# Side-chain substitutions in a minibinder against CSON003136

A tryptophan on a β-strand, accompanied by many phenylalanines and aliphatic residues, marks the largely nonpolar site studied here on the CSON003136 protein of *Culicoides sonorensis*. All structures and outcomes below were computed, and none was measured experimentally.

Target sequence: MPLQITVILLFILKNFNVHCASKYFMAESPILCPNNNQMIAKVKNYSLHNENKAVIVQAIIEVNETLKGPIELTITLEKCNMEKTKCSNFPPFNYPDTCPILTTTFFGTKFFERIEPKLECPLKVGNYTFNKSEIDFTQLEKVPFDVGRYKVKWMFYQSKGLAKKRMVMCFGATAKIMMSSNRGRKN

Starting binder, 63 residues in three helices: DVEKKFDEFVKEYKELADDDQGKKIIDAFYEQVKKSKEKFGEEAFKVYALIFVLLLIIFVSPN

Predicted starting complex, target first:
């Protein structure tokens, strides 16, 4: 092979270092709901920090009345473009009782293992501390969700023995899903 | 494709669930997400899939 062709091939190989673009997730801001201070389960000292593709959660949940099941979960999500000039809302996602989730034999996660005391149903009166609970978002990259900014709200309701269900806890967060670039190889 | 990768993700996490009640919980959520495509279209499906993937990451340990 001529020397000129060999040099060209070596140059091409050196410049074909493949930098796969991928999507990555970043938490942005914690959200407290407007009536948080009147709720049976108040969220306090709520913060989110990104570390090594994980989100670190710190919070105190102050529970002022024992919460017996069933505890209904409603989740809402607002999806915006990156500039937040176009936003869409979607019908709420509802699950009728979260208590079996807490009592199932699911594997523990870094998120739940750092919550003291442990979450269980009935949820007893007390302060539940999330001491750097971790949510590992590397698994989120397996599904190619849309780039954009997302606002998620989680609302918990109790309805047993009531004419209308009552919201007992509400919190949320904003986050973004972005494309990494060749210059986006930070961290 | 979001739907294909979502289906694979849910299958992987369902295999991590150690008991029948956990598997039934995952199946119930999965069915609700899949029905959202028929009721509300592709964009709602992608949002509900994101919600469920986030719940799985929080509640079920990967590996």
């Amino acid at each position: 092979m001529p020397l000129q062709i060999t040099v060209i091939l070596l140059f091409i190989l050196k410049n074909f270092n493949v930098h796969c673009a991928s999507k990555y997730f970043m938490a942005e801001s914690p959200i407290l709901c407007p009536n948080n201070n009147q709720m049976i389960a108040k969220v306090k000292n709520y913060s989110l920090h990104n570390e090594n593709k994980a989100v670190i959660v710190q919070a105190i949940i102050e529970v002022n009345e024992t919460l017996k099941g069933p505890i209904e979960l409603t989740i809402t999500l607002e999806k915006c473009n990156m500039e937040k000039t176009k936003c869409s809302n979607f019908p709420p996602f509802n699950y009728p009782d979260t208590c079996p989730i807490l009592t199932t034999t699911f594997f523990g996660t870094k998120f739940f293992e750092r919550i003291e005391p442990k979450l269980e149903c009935p949820l007893k009166v007390g302060n539940y501390t999330f001491n750097k609970s971790e949510i590992d978002f590397t698994q989120l990259e397996k599904v190619p969700f849309d780039v954009g900014r997302y606002k998620v709200k989680w609302m918990f309701y109790q309805s047993k023995g009531l004419a209308k269900k009552r919201m007992v806890m509400c919190f949320g967060a904003t986050a973004k899903i972005m494309m990494s670039s060749n210059r986006g190889r930070k961290n | 494709d979001v739907e294909k990768k979502f289906d694979e993700f849910v299958k992987e996490y369902k295999e991590l669930a150690d008991d029948d009640q956990g598997k039934k919980i995952i199946d119930a959520f999965y069915e609700q997400v899949k029905k959202s495509k028929e009721k509300f279209g592709e964009e709602a499906f992608k949002v509900y899939a994101l919600i469920f993937v986030l719940l799985l990451i929080i509640f079920v340990s990967p590996n």

## 1. I25F and I58F

In the first round, I25 on the binder's second helix lay against target P100 and I101. I58, on the third, contacted target F111, F112, I135 and W154, and its backbone hydrogen-bonded to T109. The double substitution scored below the starting design. F25 reached target Y95, I101 and F107, but F58 retained only F111 and I135, suggesting that a rigid ring fitted this pocket poorly.

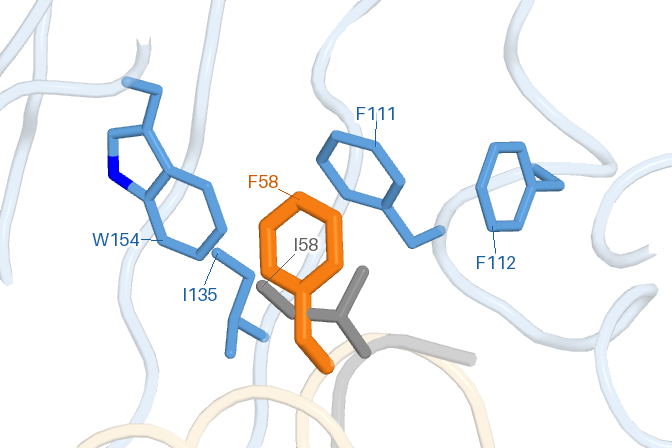
Binder substitution I58F beside target F111, F112, I135 and W154, with the old side chain gray, the new one orange and target residues blue. The close-ups each come from a single predicted structure, whose polar contacts are dashed; the text counts only contacts that most of the models share.

## 2. F6E, I26V and Y48F

Binder F6 grazed target V143, I26 rested on F106, and Y48 contacted P91 and F93 while hydrogen-bonding to the P91 backbone. Predicted binding was far weaker. The complex could not be modelled reliably, so the cause is uncertain. Removing the tyrosine hydroxyl may have mattered, as may placing a charge on helix 1 or shortening residue 26.

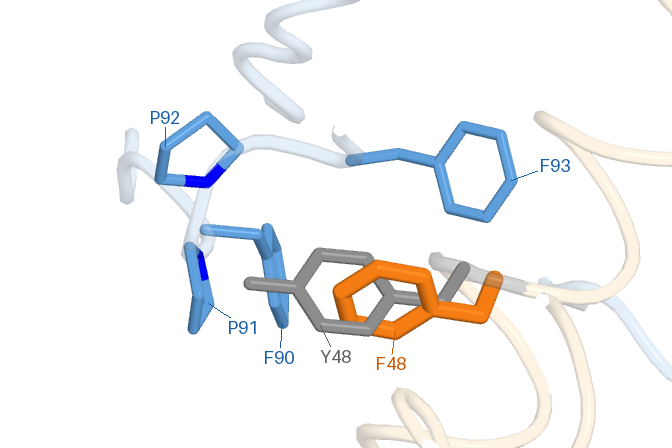
Y48F near target F90, P91, P92 and F93.

## 3. E12Q and L55I

E12 on binder helix 1 formed a salt bridge with target K142, while L55 on helix 3 met I75 and W154. The variant scored level with the start and was not retained. Q12 hardly reached K142, and I55 kept only W154. Neither lost interaction appeared essential.

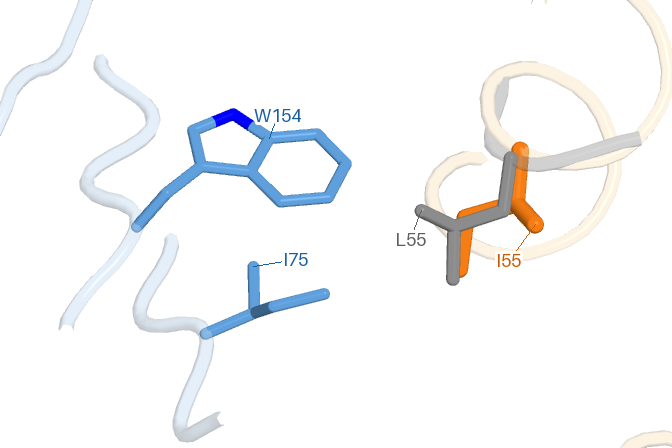
L55I with target I75 and W154.

## 4. F29M and I57P

Binder F29, on helix 2, covered target F93, Y95 and I101, and I57, late in helix 3, lay against Q139 and L140. This pair was computed to be strongly unfavorable. M29 kept only Y95, and P57 merely brushed I135. Proline lacks an amide hydrogen and may have distorted the helix, although its effect was not isolated.

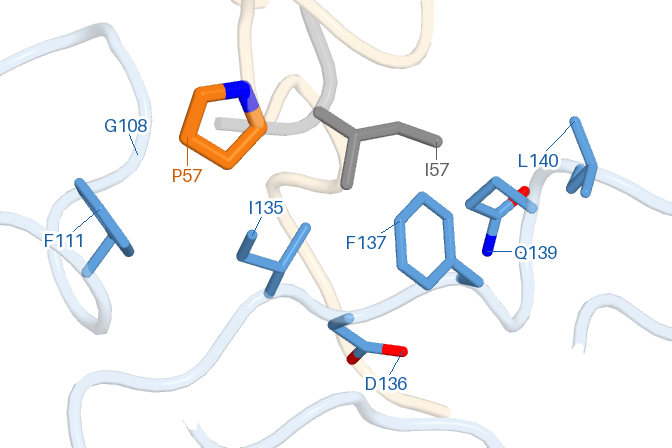
I57P near target I135, F137, Q139 and L140.

## 5. A17V and F29Q

Binder A17, in the loop after helix 1, touched target F106, and F29 again spanned F93, Y95 and I101. Predicted binding was essentially unchanged, and the start remained the running best. V17 stayed on F106, while Q29 kept both aromatic partners but lost I101. A ring thus seemed dispensable at position 29, pointing toward the proline as the main liability in round 4.

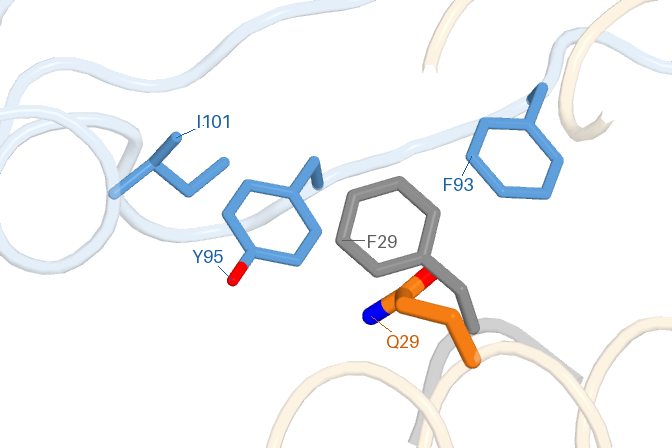
F29Q beside target F93, Y95 and I101.

## 6. V2F and Y48H

Near the binder's N-terminus, V2 contacted target P144 and F145. Y48 lay on target P91 and F93, hydrogen-bonded to the backbone of the former. The variant outperformed the start in silico and became the running best. F2 extended to target V143, plausibly burying more of that nonpolar loop. H48 preserved the tyrosine's interactions with a smaller ring that, unlike phenylalanine, can donate a hydrogen bond. Either substitution could account for the gain.

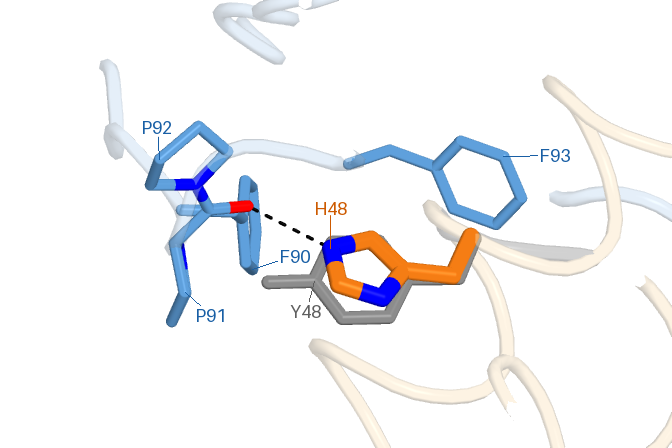
Y48H near target F90, P91, P92 and F93.

## 7. E12F, Q32P and F59R

Binder E12 paired with target K142, Q32 lay on F93 and hydrogen-bonded to the N94 backbone, and F59 sat among I101, F106 and F112. Together the substitutions scored below the running best. Neither F12 nor P32 maintained contact with the target. R59 kept the phenylalanine's partners and added hydrogen bonds to target I101 and T104. These may not have offset a charge in nonpolar surroundings or a proline within helix 2.

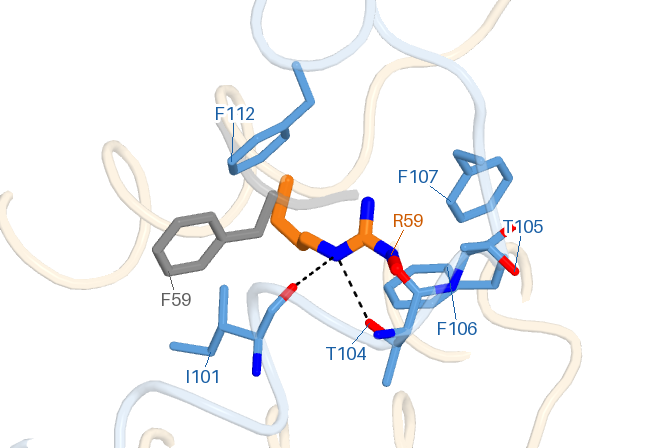
F59R among target I101, T104, F106 and F112.

## 8. G22A and E38K

On binder helix 2, G22 only skimmed target T104, and E38 had no persistent partner on the target. The computed effect was neutral, and neither substitution was kept. The new methyl group of A22 reached target F106, while K38 remained unengaged.

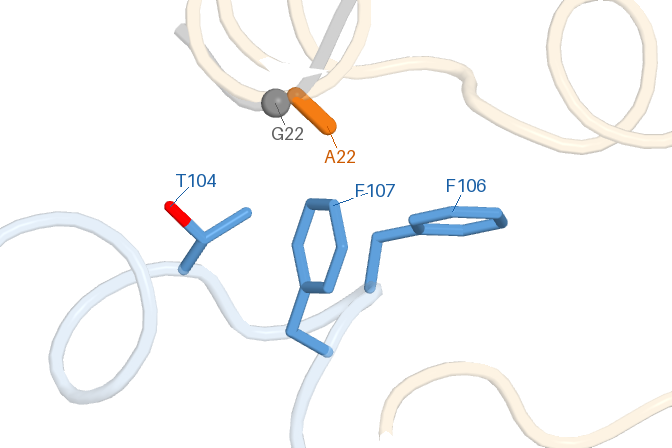
G22A near target T104, F106 and F107.

## 9. F6Y, L50I and V60Y

Binder L50, on helix 3, contacted target F145, Y150 and I177, whereas F6 and the loop residue V60 only grazed V143 and T109, respectively. This combination underperformed the running best in silico. Y6 remained marginal and Y60 found target F106, but I50 retained only F145. Branching nearer the backbone may have denied isoleucine the reach of leucine.

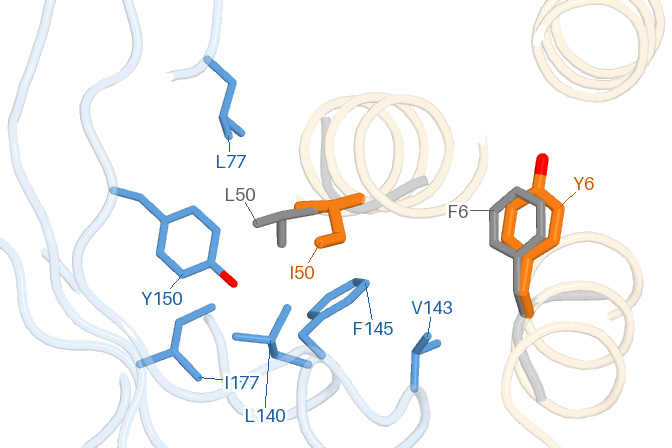
L50I and F6Y with target V143, F145, Y150 and I177.

## 10. Q32I and I57E

Binder Q32 engaged target F93 and the N94 backbone, and I57 adjoined Q139 and L140. The variant scored on a par with the running best and was set aside. I32 kept F93 without the hydrogen bond, and E57 lay against target D136 and Q139. Tolerance of these side chains suggested that the earlier prolines at both positions had been backbone problems.

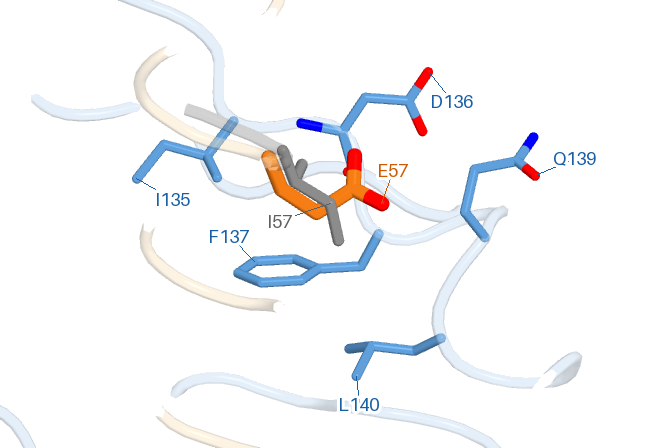
I57E near target D136, Q139 and L140.

## 11. G22A, F40Y and F52V

Binder G22 lay just within reach of target T104, F40 on helix 2 rested on P91, and F52 on helix 3 made no lasting target contact. Predicted binding was stronger, and all three substitutions joined F2 and H48 in the running best. A22 met target F106 and F107, Y40 stayed on P91, and V52 engaged F93. Binder L16 and I25 also gained contacts with target F106 and F107, respectively. The smaller valine may have let the helices settle differently. Since G22A had brought no gain alongside E38K, alanine could not simply be given the credit.

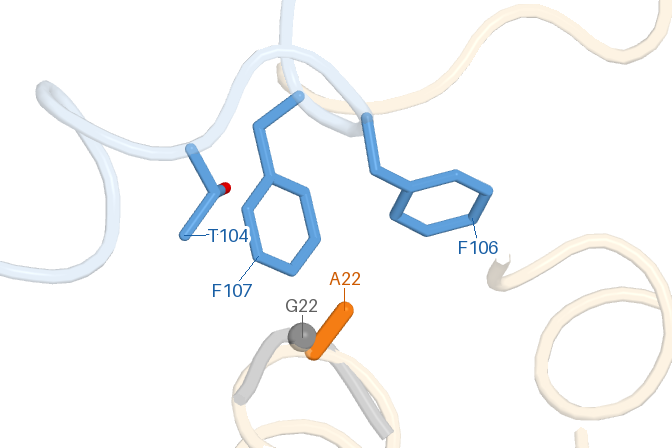
G22A beside target T104, F106 and F107.

## 12. L50I and V53A

Binder L50 now contacted target L77 as well as F145, Y150 and I177, and V53, a turn further along, touched F145. The pair was computed to be unfavorable. Both new side chains touched only F145. Isoleucine again lost Y150 and I177, strengthening the inference from round 9 that leucine's shape suited this pocket, though V53A may have contributed.

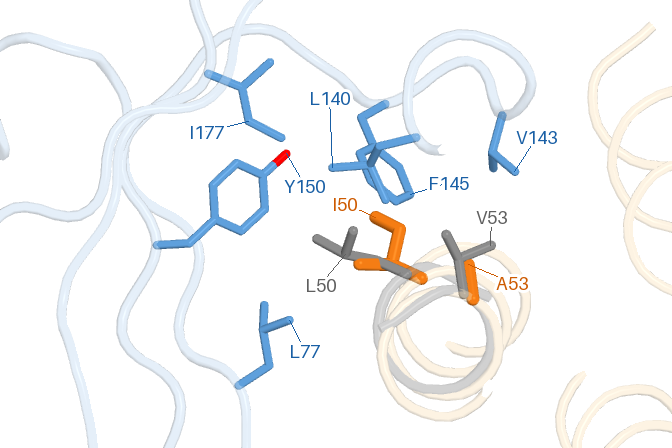
L50I and V53A with target L77, F145, Y150 and I177.

## 13. L16N, Y40H and P62L

Binder L16, on helix 1, leaned on target F106, Y40 covered P91, and P62 in the tail had no stable target partner. Predicted binding changed little, so the running best stood. N16 largely withdrew from F106, H40 kept P91, and L62 just reached Q139. These positions appeared permissive.

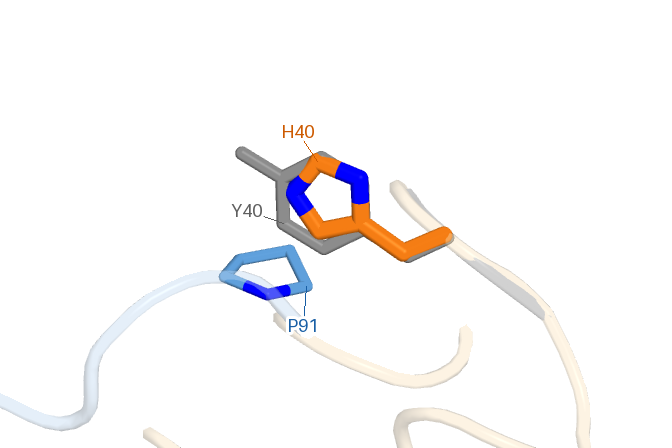
Y40H against target P91.

## 14. F9M, A17Y and D18Q

F9 on binder helix 1 spanned target Q139, K142 and V143. In the following loop, A17 touched target F106 and D18 grazed it. The result was indistinguishable from the running best and was not adopted. M9 lost K142, Q18 disengaged, and Y17 added a hydrogen bond to the F106 backbone. Gains and losses may have cancelled.

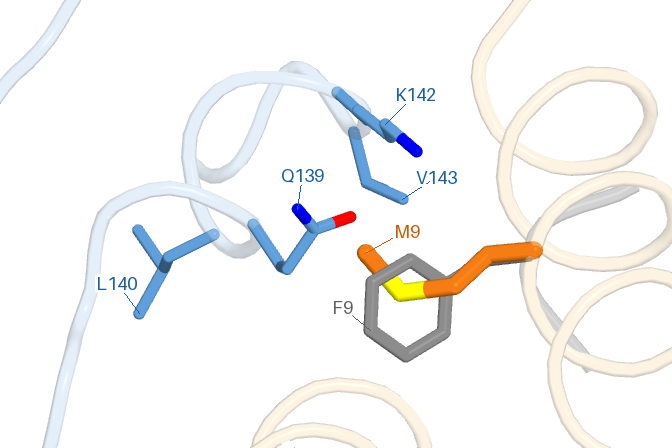
F9M near target Q139, K142 and V143.

## 15. Y40R and E43Y

Binder Y40 lay on target P91. E43, on helix 3, contacted target F90 and formed a salt bridge with K79, despite the nearby negative charge of D146. The variant scored below the running best. R40 and Y43 kept P91 and F90, respectively, but the salt bridge disappeared. That loss, perhaps compounded by a new positive charge near target K79, was a plausible cause.

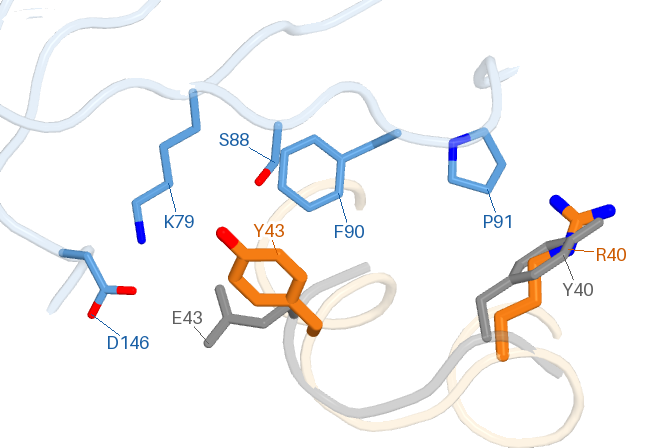
E43Y and Y40R near target K79, F90, P91 and D146.

## What the predictions favor

The best design overall came from round 11 and carried V2F, G22A, F40Y, Y48H and F52V. It outperformed the start in silico, with a confidently modelled interface.

Final sequence: DFEKKFDEFVKEYKELADDDQAKKIIDAFYEQVKKSKEKYGEEAFKVHALIVVLLLIIFVSPN

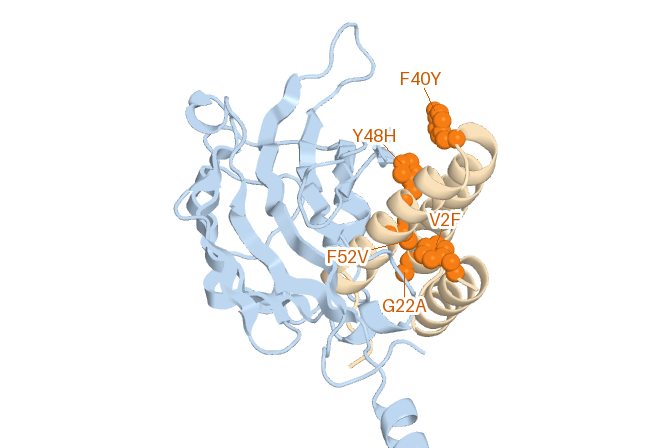
The final complex, with the target pale blue, the binder pale orange and side chains differing from the start as orange spheres.

The predictions favor a nonpolar third helix as the core of the interface, with binder L50 reaching target Y150 and I177, I51 and L55 meeting I75, I58 against W154, and F59 beside F112. Around it, they favor a hydrogen-bonding ring at binder position 48 for the target P91 backbone and glutamate at 43 for target K79. The best design also placed phenylalanine at 2 over target V143 to F145, alanine at 22 beside F106 and F107, and valine at 52 on F93. Binder positions 16, 17, 29, 32 and 57 tolerated some variation.

Because substitutions were made in groups, the cautions remain inferences. The predictions argue against proline within the helices, isoleucine at 50, phenylalanine at 48 or 58, and arginine at 59.